Side-chain variation in a minibinder modelled against an MmcQ/YjbR family protein

The target is an MmcQ/YjbR family DNA-binding protein from Mycetocola, with the sequence: MSTLDHAQYAHWDAVACALPGADATYPFGPDARVFRVLGKMFGMISEARSPLWLTLKVDPVRGDLLCRDFPAITPGYHMNKRHWITVVLDESVPPDLIEDLIVEAHERAAAGLTRADRIRLAALAGED

The starting design is a minibinder of 93 residues, with the sequence: PSFEERKERFLREMEFVIYRIVKAVKRGEPTEELYREAERIMREYKGVIEREGKRLIRGDFYIILQISLDAADVPVEEGIKIYKRIVEILDRV

This is the structural model for those sequences.
């Protein structure tokens, strides 16, 4: 990985992993680091590309606007719905926007949790 | 059509067949015809694979599969088996 890629990886991995109930793994080996909240995926960093790709769960309307406004943001791969975006981590997208998108992705994934897991997540968030 | 258009079309066809494999695994349905379809798609788009490189295409398949597993609520352990089969096909193409 380039010097930029190492710095981007370290920064955004830390942001994602600091969120309540978040964890990160390499489920299929070294090509991507996948972020989950209590088992539900909210994002991943793809290491196959340089600059790195950050793929995030997103509201379809917001995702469409982001793709129009930022050349470094493109639609994700899911054919039936535009529930994912990919952000190229080339520093052209403002860092505060990327942080907001990571937080929003976590919230969207958390909304899909069971009632029991939502309660568990709320307890984890209160332990800050 | 441009290279970028052919690549986009290839990845969309692969998204579709990978999602069908994930759903078939979830349902306990036969998958062999779907893997043959995946191989037919990869051979049809061999020029895209050769120009892009198998390492980058494998990375695209990784992303596609992770999103597909999440959408279908299929555990990552089943996803490992699917990924290995898809990469095996890619490697012999």
């Amino acid at each position: 990985m380039s010097t930029l890629d190492h710095a981007q990886y370290a920064h955004w991995d830390a942001v994602a992993c600091a969120l309540p109930g978040a964890d990160a793994t390499y489920p299929f080996g070294p090509d991507a680091r996948v972020f989950r909240v209590l088992g539900k995926m909210f994002g991943m960093i793809s290491e196959a590309r340089s600059p790195l790709w950050l793929t995030l769960k997103v509201d379809p309307v917001r995702g469409d606007l982001l793709c129009r406004d930022f050349p470094a943001i493109t639609p994700g791969y899911h054919m039936n719905k535009r529930h994912w975006i990919t952000v190229v981590l080339d520093e052209s997208v403002p860092p505060d926007l990327i942080e907001d998108l990571i937080v929003e992705a976590h919230e969207r994934a958390a909304a899909g949790l069971t009632r029991a897991d939502r309660i568990r997540l709320a307890a984890l968030a209160g332990e800050d | 059509p441009s290279f970028e258009e052919r690549k986009e079309r290839f990845l969309r066809e692969m998204e579709f067949v990978i999602y069908r494999i994930v759903k078939a695994v979830k349902r306990g349905e036969p998958t062999e015809e779907l893997y043959r379809e995946a191989e037919r798609i990869m051979r049809e788009y061999k020029g895209v694979i050769e120009r892009e490189g198998k390492r980058l295409i494998r990375g695209d398949f990784y992303i596609i599969l992770q999103i597909s597993l999440d959408a279908a609520d299929v555990p990552v352990e089943e996803g490992i088996k699917i990924y290995k089969r898809i990469v095996e096909i890619l490697d012999r193409v």

All structures and outcomes described here are computed predictions rather than measurements, and real binding may differ.

The first step changes E to H at position 15, in helix 1 of the binder, and gives a poorer predicted binder. Like the glutamate, the histidine lies against target Y77, H78 and M79 and hydrogen bonds to the backbone of H78, so the contacts do not explain the decline. The starting sequence remains the working design.

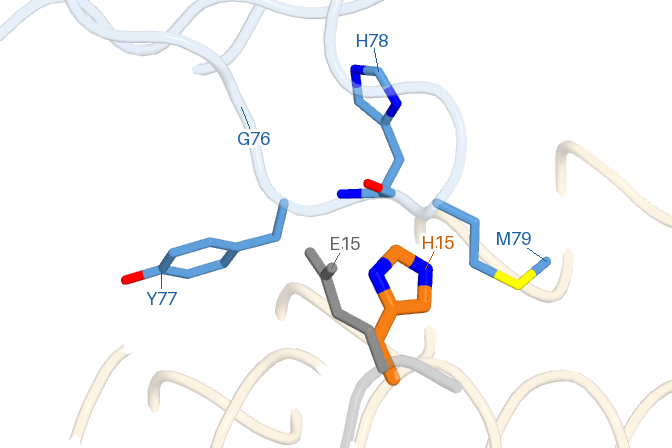
E to H at binder position 15, with the old side chain in gray, the new one in orange, and target G76, Y77, H78 and M79 in blue. In every panel, a dashed line is a polar contact in that particular model; the text counts only contacts that most of the models share.

Mutating E to L at position 15 leaves predicted binding about the same. Leucine keeps the contacts with target Y77 and M79 but gives up H78. Elsewhere, binder D70 trades target M41 for R82 and W84, and binder D60 loses its hydrogen bond to target Y77. These shifts may offset one another, and E15 is retained.

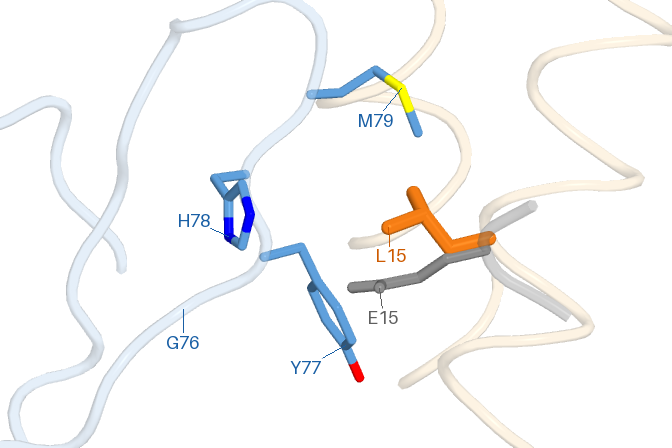
E to L at position 15, beside target Y77, H78 and M79.

For D to W at position 70, in helix 3, the predicted effect is strongly negative. The aspartate forms salt bridges with target K40 and K57, touches M41 and hydrogen bonds to its backbone. With tryptophan, the binder can no longer be placed reliably on the target. A bulky, neutral ring probably suits this lysine-flanked site badly, and D70 stays.

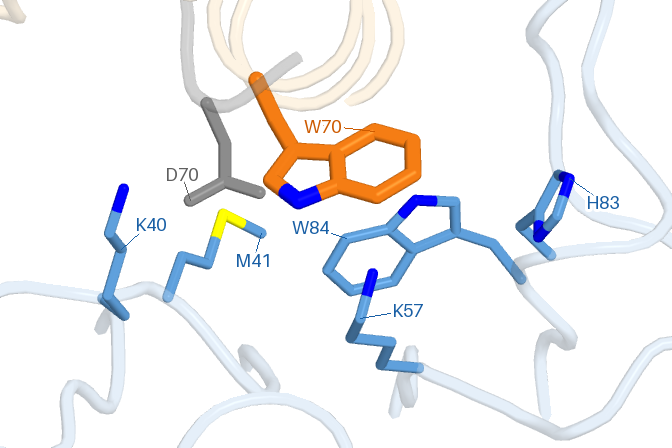
D to W at position 70, with target K40, M41, K57 and W84.

The next step, R to K at position 12 in helix 1, is neutral in its predicted effect. Neither side chain makes lasting contact with the target, and the positive charge is conserved. Binder D60 again loses its hydrogen bond to target Y77, without evident cost. The working design is unchanged.

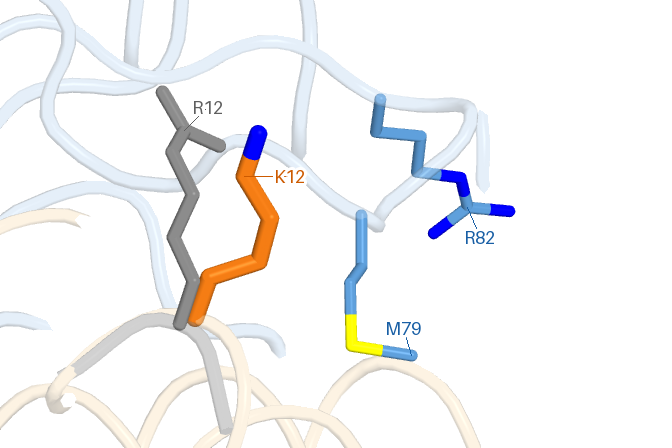
R to K at position 12, shown with target M79 and R82.

Combining K to E at position 7 with G to M at position 79 makes a much poorer predicted binder. Binder K7, in helix 1, sits near the similarly charged target R49, while binder G79, in helix 4, only grazes target F28. The variant yields no dependable model of the complex. Reversing the charge looks favorable in principle and methionine might crowd F28, but the effects cannot be separated, and both mutations are dropped.

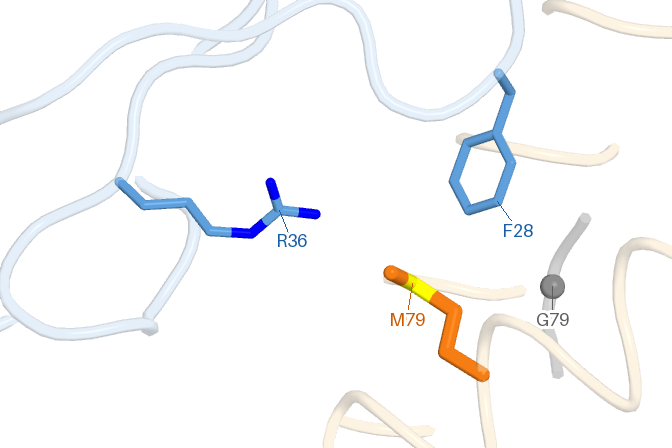
G to M at position 79, with target F28 and R36.

Changing I to F at position 67, in helix 3, has a large negative predicted effect. Isoleucine rests on target W84, whereas phenylalanine also reaches M41, M44, T55 and Y77. However, binder D70 loses its salt bridge to target K40, binder E15 its hydrogen bond to target H78, and binder F16 its contact with target M79. The ring may make room for itself by displacing neighboring interactions, and I67 is kept.

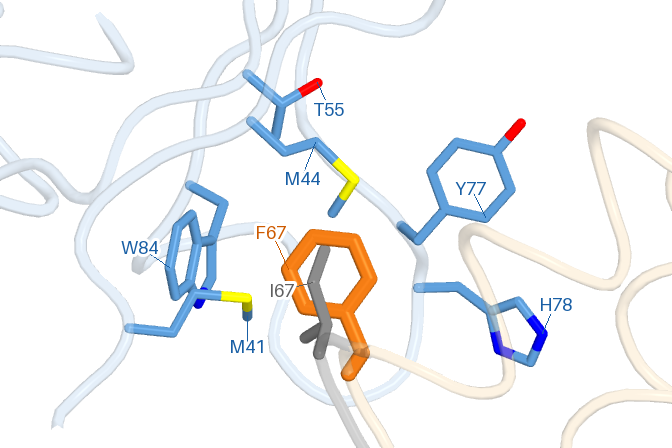
I to F at position 67, among target M41, M44, T55, Y77 and W84.

With L to S at position 56, also in helix 3, the design is a poorer predicted binder. Leucine lies along target R49, which the short serine scarcely reaches, and the hydrogen bonds from binder R55 and Y62 to the target backbone at A48 and A32 disappear. A nonpolar side chain plausibly helps by covering the aliphatic stem of the target arginine. L56 remains.

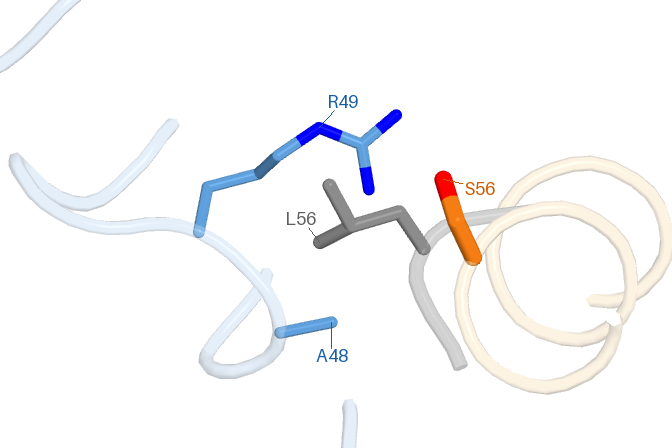
L to S at position 56, next to target A48 and R49.

The following step pairs R to H at position 58 with Y to F at position 62, both in helix 3, and the predicted effect is negative. Position 58 has no persistent target contact in either form. Binder Y62 touches target F28, D31 and A32 and hydrogen bonds to the backbone of F28, G29 and A32. Phenylalanine contacts target F28, A32 and M44 without those bonds. Keeping the ring without its hydroxyl may be the cost, although this is not isolated, and neither mutation is adopted.

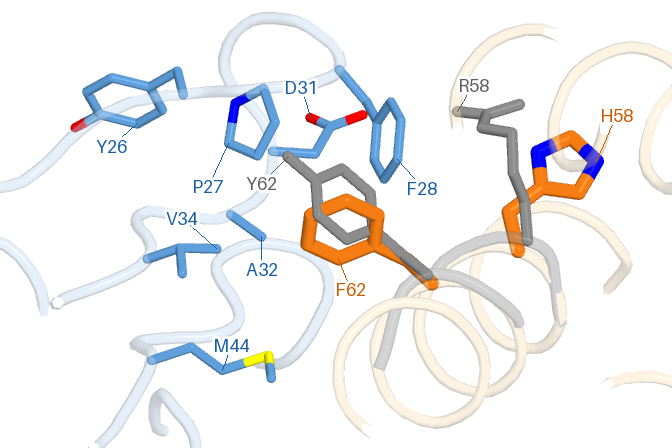
Y to F at position 62 and R to H at position 58, with target F28, D31, A32 and M44.

Predicted binding hardly moves on changing Y to H at position 83, in helix 4. Both rings lean on target F28, which suggests that a smaller aromatic group can serve this contact. The working design keeps its tyrosine.

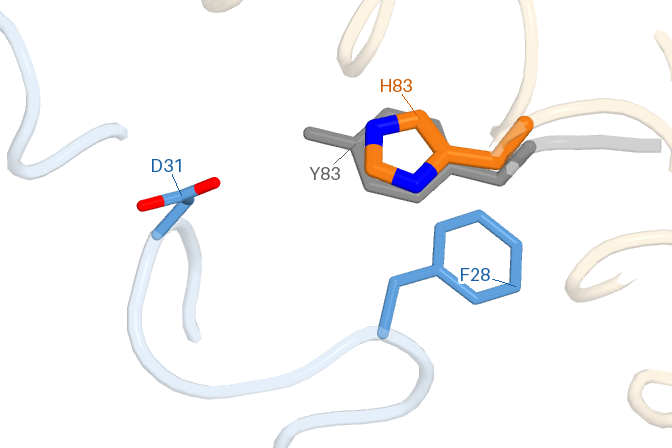
Y to H at position 83, shown with target F28 and D31.

Together, L to W at position 56 and R to Y at position 58 produce a poorer predicted binder. Tryptophan keeps the contact with target R49, adds a backbone hydrogen bond to it and extends to A48, while position 58 still has no stable partner. Binder D60 loses its hydrogen bond to target Y77, but that also happens in neutral steps, so the contacts offer no clear explanation. The pair is set aside.

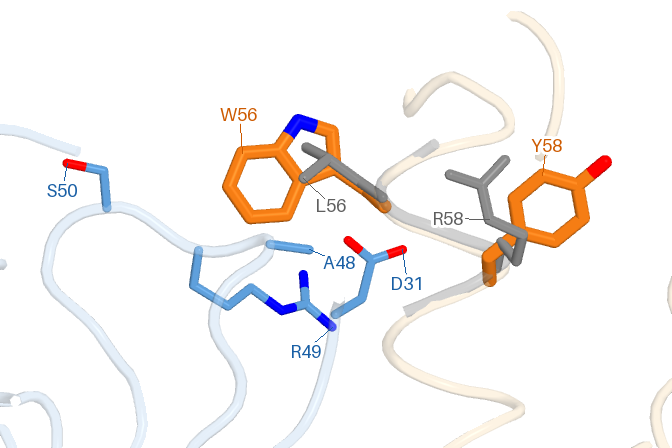
L to W at position 56 and R to Y at position 58, with target D31, A48, R49 and S50.

Mutating Y to A at position 62 gives a much better predicted binder. The tyrosine's hydrogen bonds to the target backbone vanish, and the alanine methyl sits against target F28 and M44. Binder R55 exchanges its hydrogen bond to target A48 for a salt bridge with target D31, and both R55 and L56 of the binder settle against A48. Removing the ring probably lets helix 3 seat more favorably, outweighing losses such as the contact of binder F16 with target M79. A62 enters the working design.

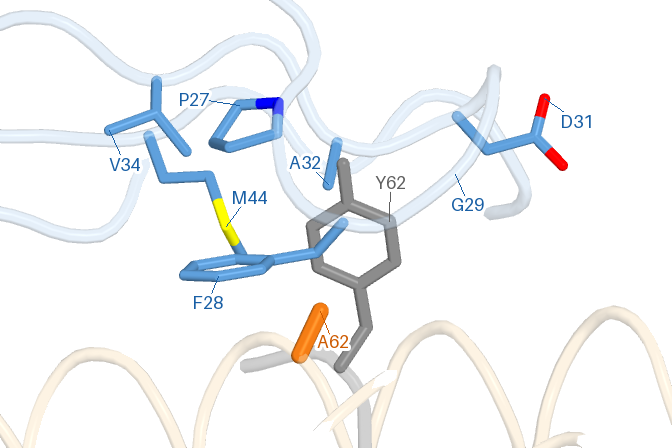
Y to A at position 62, with target F28, G29, D31, A32 and M44.

On this background, Q to N at position 66, in helix 3, has a negative predicted effect. Glutamine contacts target M41, M44 and W84, whereas asparagine keeps the methionines and meets F28 in place of W84. The shorter polar side chain seems to fill this largely hydrophobic site less well, and it is not taken forward.

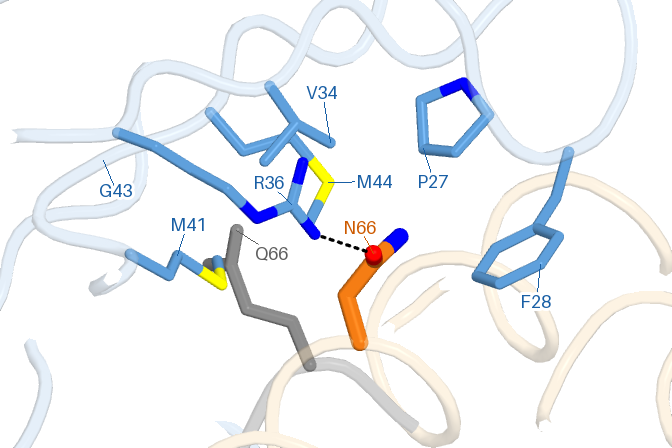
Q to N at position 66, near target F28, M41, G43 and M44.

The design becomes a much poorer predicted binder with I to L at position 80, in helix 4. The side chain's contact moves from target P27 to F28. Binder A62 meanwhile parts from F28, binder D70 from target W84, and binder V76 from target R36. Since the isomers are equal in size, leucine's different branching may be pressing on the target loop and disturbing the wider fit. The mutation is discarded.

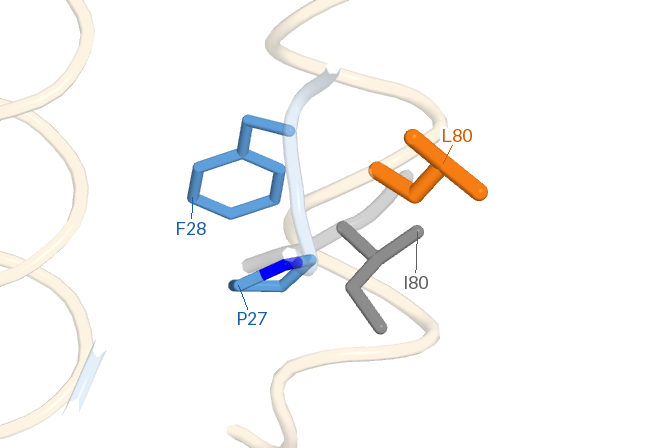
I to L at position 80, beside target P27 and F28.

When L to M at position 65 accompanies I to A at position 80, the predicted effect is positive. Position 65, in helix 3, still touches target F28, position 80 still touches target P27, and binder I63 loses contact with target M44. The contacts therefore say little about the gain. A flexible methionine and a small alanine might accommodate the loop more easily, but neither can be credited alone. Both join the working design.

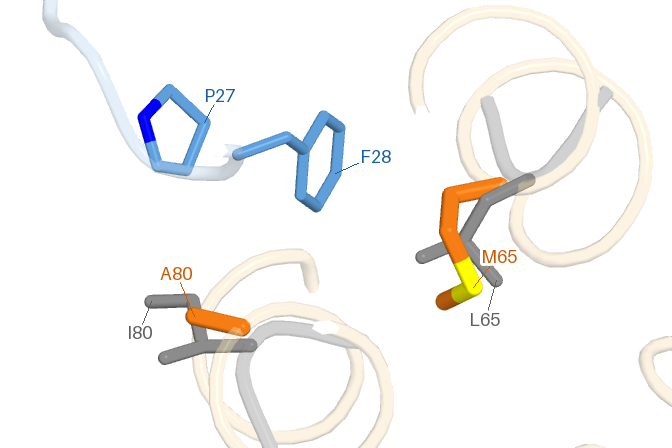
I to A at position 80 and L to M at position 65, with target P27 and F28.

A far poorer predicted binder results from D to V at position 60, in helix 3. Aspartate forms a salt bridge with target R49 and a hydrogen bond to target Y77, while valine merely rests against Y77. Because earlier steps lose the hydrogen bond harmlessly, the missing charge pair is the likelier cause. D60 is retained.

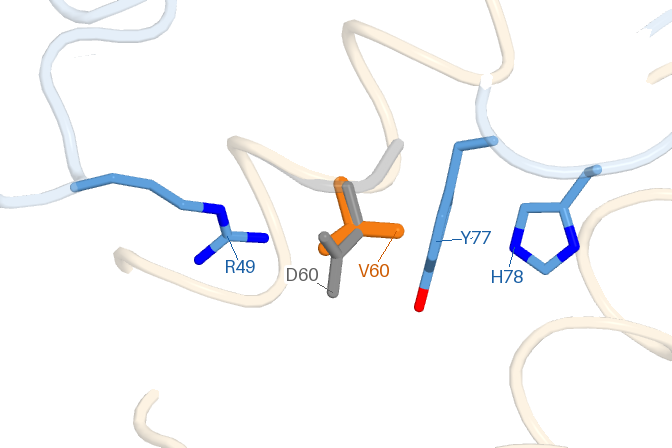
D to V at position 60, with target R49, Y77 and H78.

For R to N at position 55, in helix 3, the predicted effect is negative. Arginine pairs with target D31 and lies against A48, whereas asparagine only brushes them. Length and positive charge both appear useful for reaching the acidic residue, and the working design keeps R55.

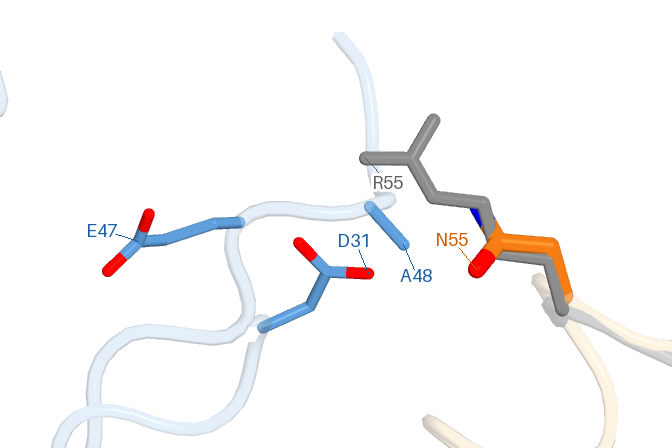
R to N at position 55, near target D31, E47 and A48.

Changing Q to M at position 66 yields a better predicted binder. In the working design, glutamine contacts target M41, M44 and W84 and hydrogen bonds to the backbone of G43. Methionine forgoes that bond but keeps the packing and extends it to G43 and T55. A long, flexible, nonpolar chain seems to match this site, consistent with the decline on shortening it to asparagine. M66 is carried forward.

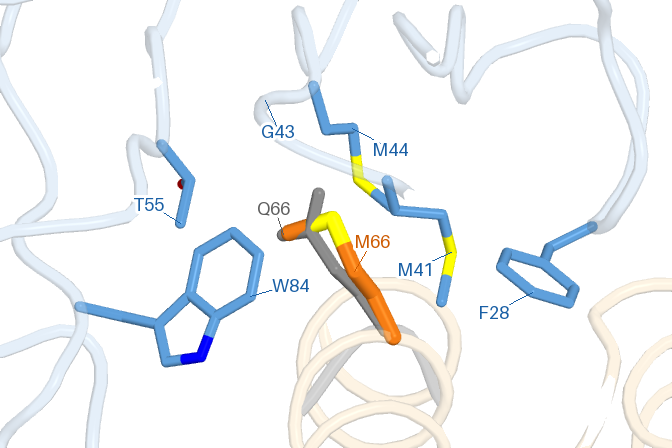
Q to M at position 66, among target M41, G43, M44, T55 and W84.

Introducing E to L at position 15 along with A to G at position 62 makes no appreciable difference to predicted binding. Leucine stays against target Y77 and M79 but loses H78 and the hydrogen bonds to the target backbone, while glycine retains only marginal contact with target F28 and M44. Unless the mutations compensate, smallness at position 62 may matter more than the methyl contact. Neither is kept.

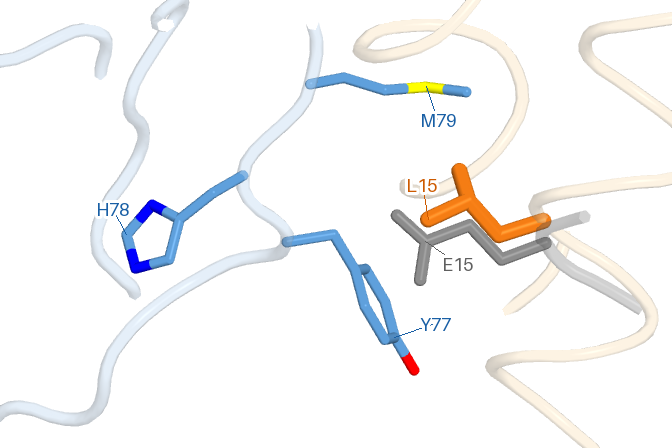
E to L at position 15, shown with target Y77, H78 and M79.

The predicted effect of E to F at position 15 with L to I at position 56 is likewise neutral. Phenylalanine contacts target Y77 and M79 without glutamate's hold on H78 or its hydrogen bonds, and isoleucine covers target A48 and R49 as leucine does. The pair appears tolerated, and the working design stands.

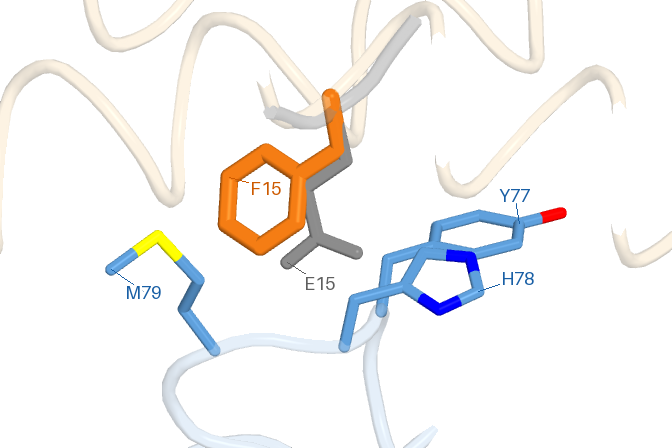
E to F at position 15, beside target Y77, H78 and M79.

The best design overall carries Y to A at position 62, L to M at position 65, Q to M at position 66 and I to A at position 80. It is a much better predicted binder than the starting design, and its interface is modelled with confidence. Its sequence is: PSFEERKERFLREMEFVIYRIVKAVKRGEPTEELYREAERIMREYKGVIEREGKRLIRGDFAIIMMISLDAADVPVEEGAKIYKRIVEILDRV

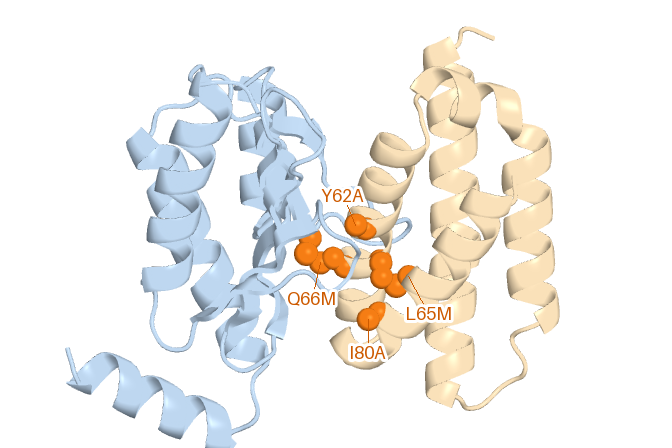
The whole final complex, with the target in pale blue, the binder in pale orange, and the side chains that differ from the start as orange spheres.

The predictions favor a binder whose helix 3 lays well-fitted nonpolar side chains across target F28, M41, M44 and W84. That means a small residue at binder position 62, methionine rather than an amide at 66, and isoleucine rather than phenylalanine at 67. Around this center they favor complementary charges, with binder R55 facing target D31, binder D60 facing target R49, and binder D70 facing target K57. A medium-sized aliphatic residue at position 56 suits target A48 and R49. Against the target loop at P27 and F28, binder M65 and A80 are favored as a pair, and position 83 accepts tyrosine or histidine. Position 15 is fairly permissive, although histidine fares worse there.

The changes to avoid, according to the predictions, are hydrophobic replacements for the aspartates at binder positions 60 and 70, aromatic rings at 62 or 67, leucine at 80, and short polar residues at 55, 56 or 66. Extra contacts made by one side chain are a poor guide by themselves, since the predictions appear to favor residues that fit their own site while leaving the surrounding charge pairs in reach.